Side-chain edits to a minibinder against a rhodanese domain-containing protein

The site on this target, a rhodanese domain-containing protein, places exposed hydrophobic side chains beside several lysines and arginines. A binder must cover the oily surface without stripping water from the neighbouring charges unless it offers them a partner in return. All structures and binding outcomes described here are computed, not measured.

Target sequence: MGFLDFIFGTKKRQVQDFLDNGAVVLDVRTQREWDKGHIENSKHIPLDDLHNHVNELKQMNKPFVVCCESGIRSAKAAKFLNLNNIEATNGGGWVGLSKKL

Starting binder, 87 residues: DSEEMRRYAARFSPESRRKIYEISDAVFDLDVESDEEFEREIRKAVSEVSELFRENGFEDLDDLSIEEAVDLLDVLREFFKIILEEQ

In silico complex, binder last:
Amino acid sequence: MGFLDFIFGTKKRQVQDFLDNGAVVLDVRTQREWDKGHIENSKHIPLDDLHNHVNELKQMNKPFVVCCESGIRSAKAAKFLNLNNIEATNGGGWVGLSKKL
Amino acid sequence: DSEEMRRYAARFSPESRRKIYEISDAVFDLDVESDEEFEREIRKAVSEVSELFRENGFEDLDDLSIEEAVDLLDVLREFFKIILEEQ
Repeated sequence: MGFLDFIFGTKKRQVQDFLDNGAVVLDVRTQREWDKGHIENSKHIPLDDLHNHVNELKQMNKPFVVCCESGIRSAKAAKFLNLNNIEATNGGGWVGLSKKL
Repeated sequence: DSEEMRRYAARFSPESRRKIYEISDAVFDLDVESDEEFEREIRKAVSEVSELFRENGFEDLDDLSIEEAVDLLDVLREFFKIILEEQ
């Protein structure tokens, strides 16, 4: 199989490696979305508020697997966190991620 | 793993590598009004990358779910950033 299988396999291994290293699941959905259901023991900071929490997240000294509904907001969040020297990877939609925990 | 990704990247022209990085990086910086608009922009980015794949002898990027499309662009952005920095 080709490059796409390699790309998707690479992402799956990256997420699993984060989880194996004790990553905290960070849910960046809105409060309303969170209230309707979320991963047990995940941390919640809506994407629009994430910039106010950089120091808090750095102090945790943990890697993060970021999730949202479909993976779009969590990809933006992971990029932002890494630019701020917080180790993060996009874990995609929270429902799918929950099945890997 | 890194070696295998480099072998795939080498099959793209230098211009295509740069364009793939630029397309895949820029889409996550867009300030759009809704998740629907974000998804539409993701689909456009995948379509542009698909043309570059085809131009360089790879298969088209058809029928990806939105999650697969995001993962594709995210991996391409991360890796092609590294490749471009090494040039």

In the starting model, the binder's first and fourth helices and nearby residues gather around target F3, L4, F6, I7 and F8. Binder F28, F38, I66 and V70 cover a second patch around target I72 and A75, and binder aspartates form salt bridges with target K11, R13, R73 and K79. Each round edits the best design so far and is compared with it. Edited positions always belong to the binder.

1. With Y to W at position 8, F to V at position 28 and E to L at position 78, predicted binding comes out weaker than for the starting design. W8 covers target G2, F3 and F6 as the tyrosine does. Position 28 shifts from target A75 to K76 and K79, and position 78 loses a marginal contact with target Q14. Elsewhere, binder D35 loses its salt bridge to target R73, and binder I66 leaves target I72. A looser fit on the second patch may be responsible, but no single edit can be blamed. None is kept.

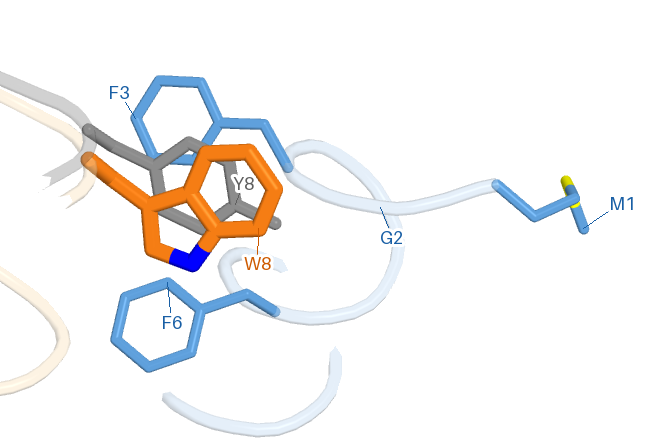
Y to W at position 8, with the old side chain in gray, the new one in orange, and target M1, G2, F3 and F6 in blue. Each close-up shows one of several predicted models, with close polar atoms joined by dashes; the text counts only contacts that most of the models share.

2. The variant with L to V at position 72 is predicted to bind about as well as the starting design. Valine, in the fourth helix, retains target I7 and adds target F8. Binder D71 meanwhile loses target F8, and binder Y8 gains a hydrogen bond to the backbone of target M1. The packing seems to be redistributed without net benefit, and the edit is not kept.

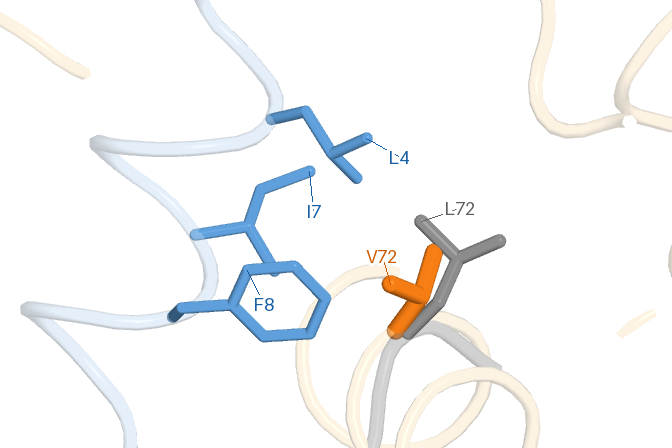
L to V at position 72, with target L4, I7 and F8.

3. There is reason to expect that E to D at position 67 makes binding weaker. Glutamate rests against target S70 and hydrogen bonds to the backbone of target G93, whereas aspartate only grazes S70. The charge is unchanged, so the likely cause is that aspartate, one methylene shorter, lacks the reach. Glutamate stays.

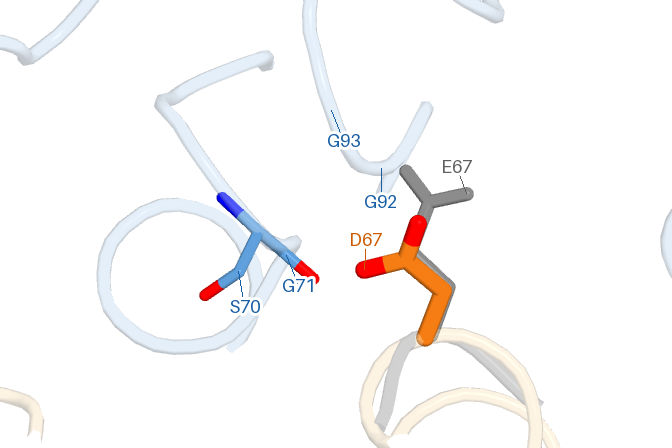
E to D at position 67, with target S70, G71, G92 and G93.

4. With D to E at position 74, computed binding comes out stronger than for the starting design. Both acids form a salt bridge from the fourth helix to target K11, but glutamate also lies against target N90 and hydrogen bonds to it. The extra methylene appears to let one carboxylate serve two partners. The edit is carried forward.

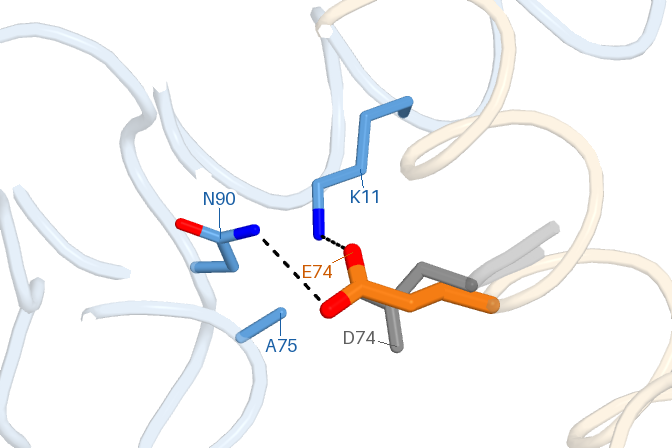
D to E at position 74, with target K11, A75 and N90.

5. The variant with M to L at position 5, Y to F at position 8 and E to L at position 74 is predicted to bind far less tightly than the best design so far. Positions 5 and 8 each begin in contact with target F3 and F6, but L5 retains only F6 and binder F8 only F3. L74 can form neither the salt bridge to target K11 nor the hydrogen bond to N90. Binder F12, D25 and D35 also lose interactions with target F3, K79 and R73, respectively. Both thinner packing and lost polar bonds plausibly contribute, and all three edits are dropped.

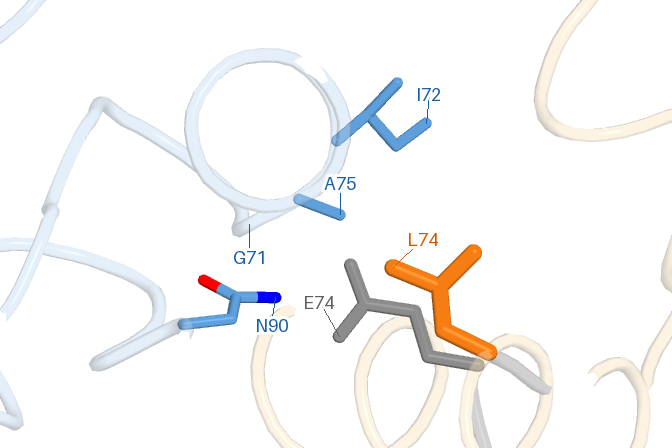
E to L at position 74, with the old binder laid onto the new pose beside target G71, I72, A75 and N90.

6. Together, Y to R at position 8, F to I at position 58 and E to A at position 78 are expected to weaken binding. R8 still covers target F3 and F6 and adds a hydrogen bond to the backbone of target M1. I58 stays on target F3, and binder E59 gains target G2 and F3. Alanine removes the hydrogen bond that E78 by now makes to target Q14. That loss or the removal of two aromatic rings could explain the result, but the effects are not separated. The edits are discarded.

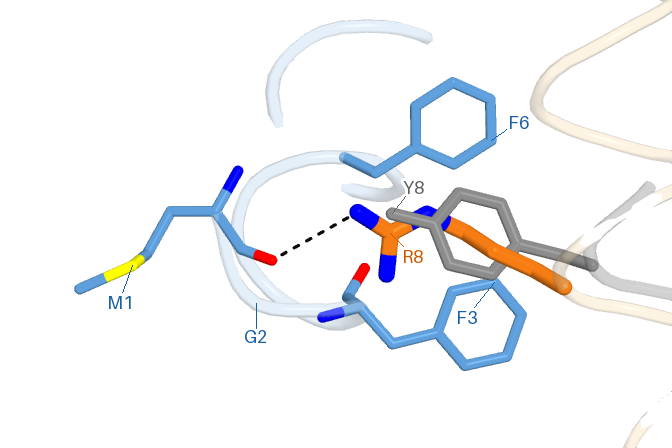
Y to R at position 8, with target M1, G2, F3 and F6.

7. With L to V at position 72, now alongside E74, modelled binding comes out about equal to that of the best design so far. Valine again touches both I7 and F8 of the target, and this time binder L64 loses target F8. One contact again seems to replace another, and leucine stays.

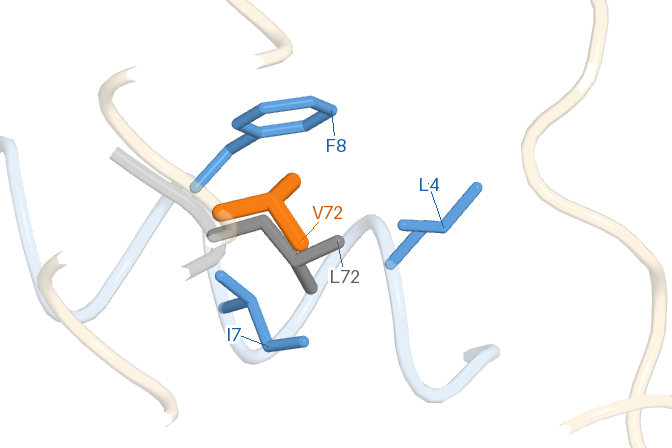
L to V at position 72, with target L4, I7 and F8.

8. The variant with F to M at position 58 should, by prediction, bind as well as the best design so far. Either loop residue lies against target F3, and neighbouring binder E59 gains target G2. A flexible nonpolar chain can apparently stand in for the ring here. The edit is not kept.

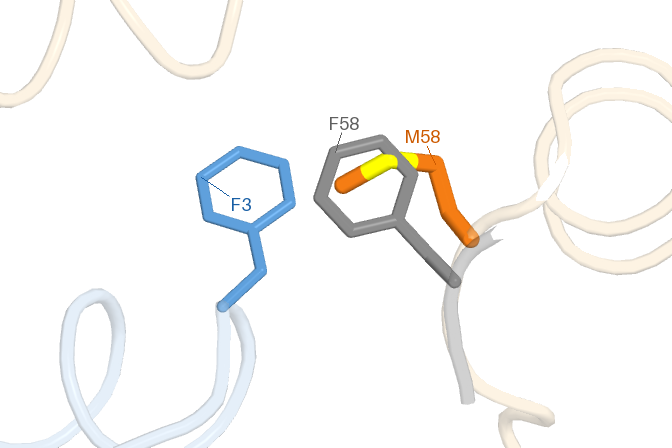
F to M at position 58, with target F3.

9. There is reason to expect that E to R at position 4 makes binding neither stronger nor weaker. Both residues lean on target F6 from the first helix. Tolerance of the reversed charge suggests that this contact uses the methylene stretch that both side chains share. Glutamate stays.

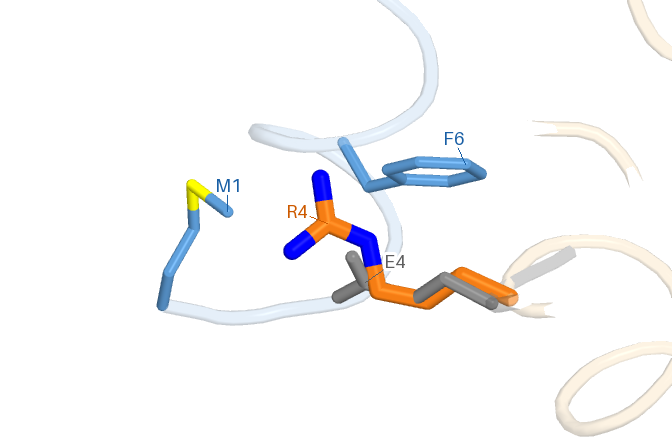
E to R at position 4, with target M1 and F6.

10. With E to M at position 59, predicted binding comes out about level with the best design so far. Methionine preserves the packing against target L4 but gives up a hydrogen bond to its backbone. That bond may be worth little in a loop, or a more hydrophobic contact may compensate. The edit is set aside.

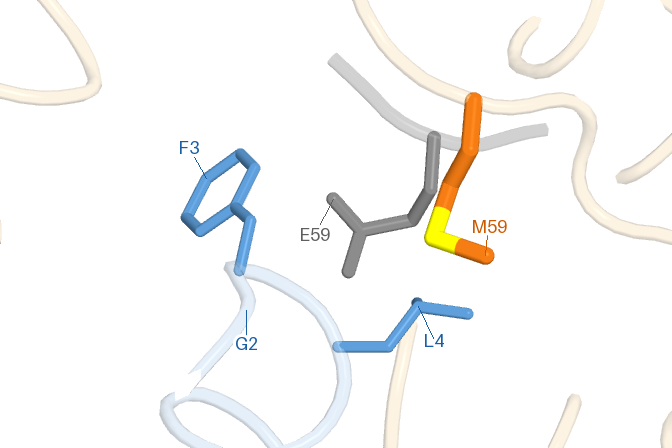
E to M at position 59, with target G2, F3 and L4.

11. The variant with E to Q at position 39 is expected to bind as well as the best design so far. Glutamate in the third helix only brushes target I72, while glutamine settles against it. A neutral amide is generally easier to place beside a hydrocarbon than a charge is, but the added contact brings no evident gain and the edit is not kept.

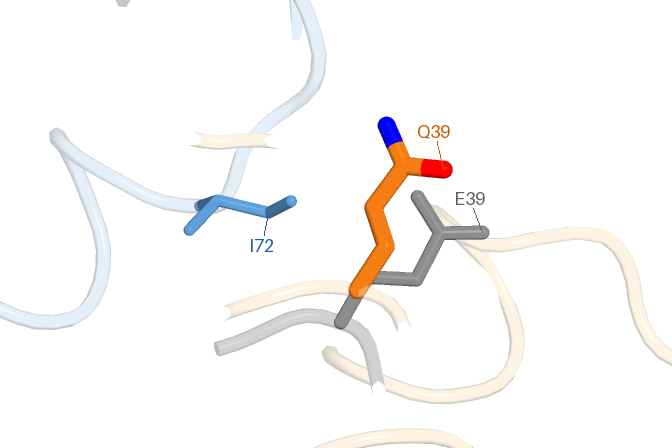
E to Q at position 39, with target I72.

12. There is reason to expect that Y to P at position 8 makes binding far weaker. Tyrosine spans target F3 and F6, whereas proline reaches only F3. A new contact between binder V75 and target T10 does not make up the difference. Proline also lacks the backbone NH used in helical hydrogen bonding, so it may disturb the first helix as well as reduce coverage. Tyrosine stays.

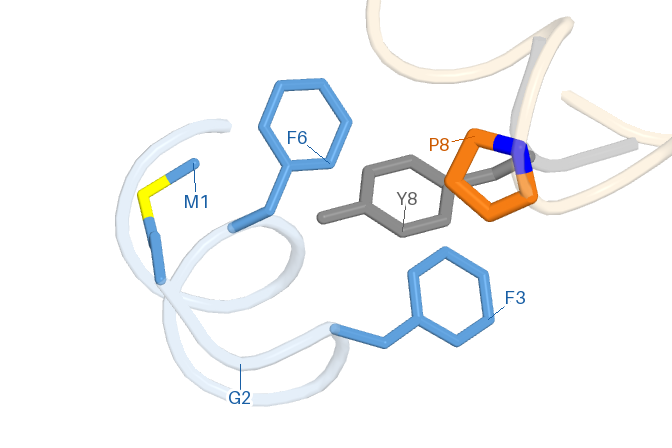
Y to P at position 8, with target M1, G2, F3 and F6.

13. With F to Q at position 38, computed binding comes out stronger than for the best design so far. Phenylalanine in the third helix contacts target I72 and K76, and glutamine retains only I72 in this model. Binder F28 and L30 take up contact with K76, and L30 also reaches target L47, although the salt bridge from binder D35 to target R73 is lost. Removing the bulky ring may let these other residues settle more closely. The edit is carried forward with E74.

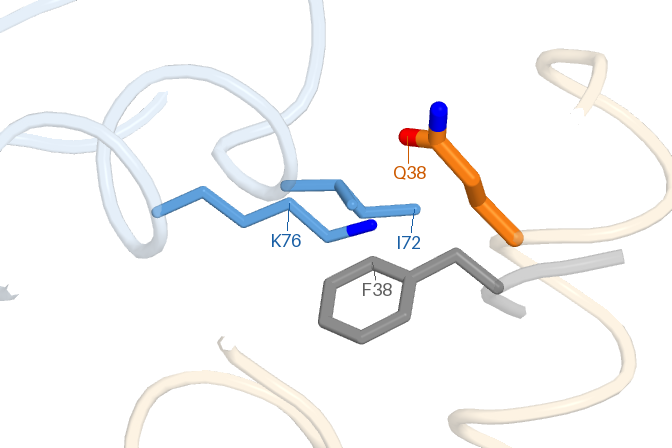
F to Q at position 38, with target I72 and K76.

14. The variant with E to R at position 4, L to G at position 30 and E to D at position 59 is predicted to bind as well as the best design so far. R4 stays on target F6. Glycine reduces the packing of L30 against target L47, K76 and F80 to a faint contact with K76, and D59 lets go of target L4. The contacts do not explain why these losses cost so little. None of the edits is kept.

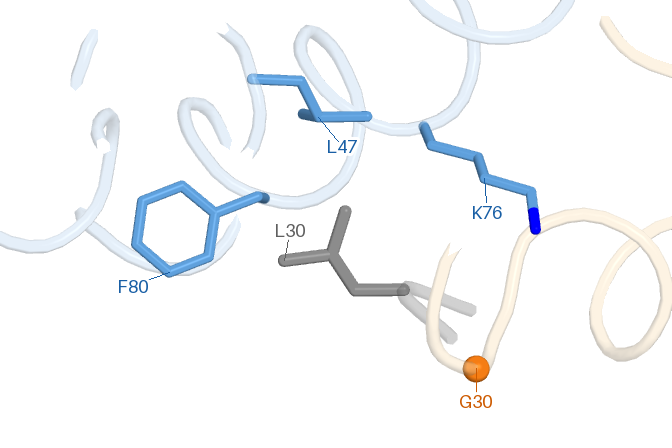
L to G at position 30, with target L47, K76 and F80.

15. The edit E to Y at position 67 is expected to make binding neither stronger nor weaker. At this stage glutamate's only steady contact is with target S70, and tyrosine preserves it. Taken with round 3, this suggests that reach matters more than charge here. Glutamate stays.

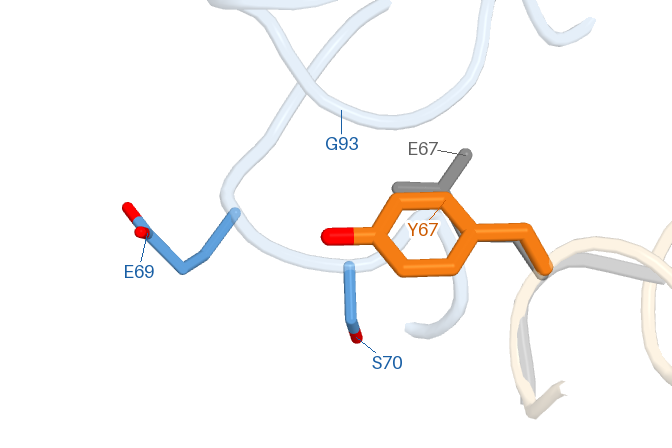
E to Y at position 67, with target E69, S70 and G93.

16. With D to S at position 60, L to V at position 72 and F to M at position 79, predicted binding comes out stronger than for the best design so far. Position 60 loses a marginal contact with target L4, V72 adds target F8 to I7, and position 79 moves from target T10 to F3. Binder V75 picks up target T10, while binder L64 loosens from target F8. Valine alone is neutral in two earlier designs, which points to the other edits or to the combination. Added nonpolar cover on F3 is a plausible cause, but it is not isolated. All three edits are carried forward.

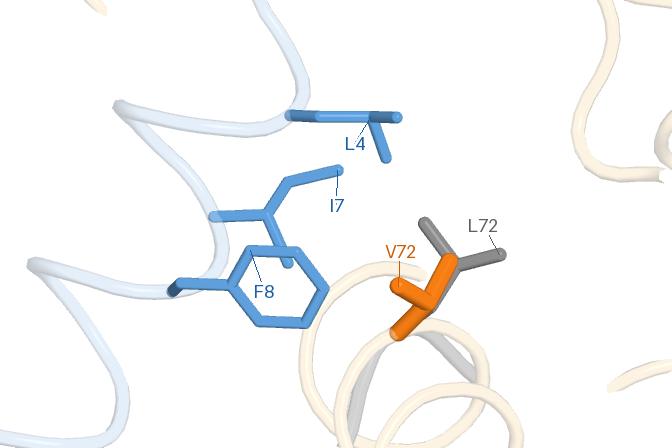
L to V at position 72, with target L4, I7 and F8.

17. The variant with E to S at position 68 is modelled to bind as well as the best design so far. Serine still meets target F8, suggesting that this contact needs neither length nor charge. Binder Y8 loses a hydrogen bond to the backbone of target M1 at no apparent cost. The edit is not kept.

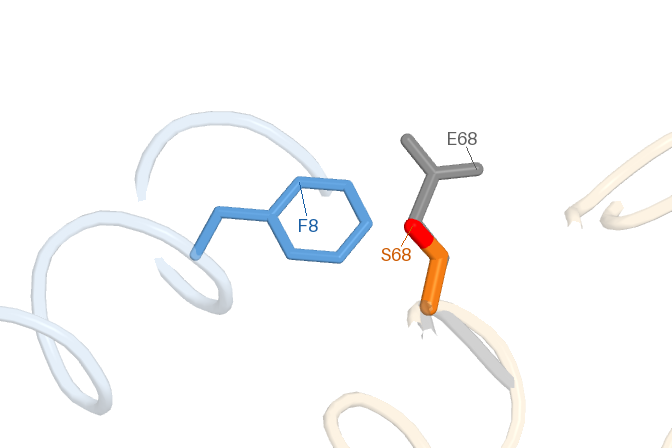
E to S at position 68, with target F8.

18. There is reason to expect that F to E at position 58, L to F at position 64 and E to R at position 74 together make binding far weaker. Beforehand, F58 lies against target F3, L64 skims target L4 and F8, and E74 engages target K11, A75 and N90. The variant cannot be placed reliably on the target, so its contacts are unknown. An acid beside F3, a positive charge facing K11 or crowding at position 64 could each contribute. The edits are discarded.

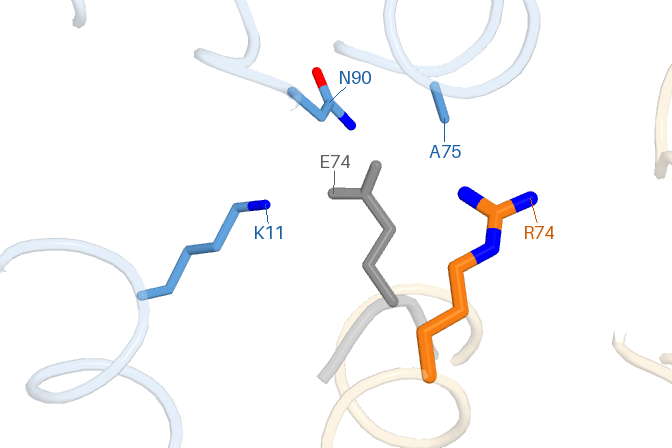
E to R at position 74, with target K11, A75 and N90.

The best design overall is that of round 16. It carries F to Q at position 38, D to S at position 60, L to V at position 72, D to E at position 74 and F to M at position 79. Its predicted binding is far stronger than that of the starting design, and its interface is modelled with confidence.

Final sequence: DSEEMRRYAARFSPESRRKIYEISDAVFDLDVESDEEQEREIRKAVSEVSELFRENGFESLDDLSIEEAVDVLEVLREMFKIILEEQ

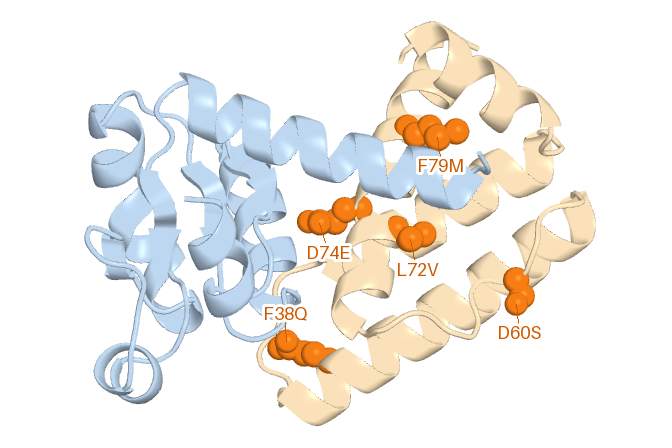
The final complex, with the target in pale blue, the binder in pale orange and the side chains that differ from the start as orange spheres.

The predictions favor broad nonpolar cover of the target's N-terminal helix. Binder Y8, F12, F53, F58, L76 and M79 surround target F3, binder M5 and Y8 cover target F6, and binder V72, V75 and L76 meet target I7. Tyrosine is the best-supported choice at position 8, although proline is the only replacement tested alone. Position 58 accepts phenylalanine or methionine, and position 72 leucine or valine.

Among the polar contacts, the predictions most clearly favor glutamate at position 74, an acid long enough to join target K11 and N90. On the second patch they prefer glutamine to phenylalanine at position 38, with binder I42, I66 and V70 around target I72. Binder D25, D29 and D31 pair with target K79 or K76, though no edit tests their worth. Position 67 appears to need enough length to reach target S70, while positions 4, 39, 59 and 68 tolerate the substitutions tried. The changes to avoid are proline at position 8, aspartate at position 67 and, on the less direct evidence of combined edits, a hydrophobic or positive residue at position 74.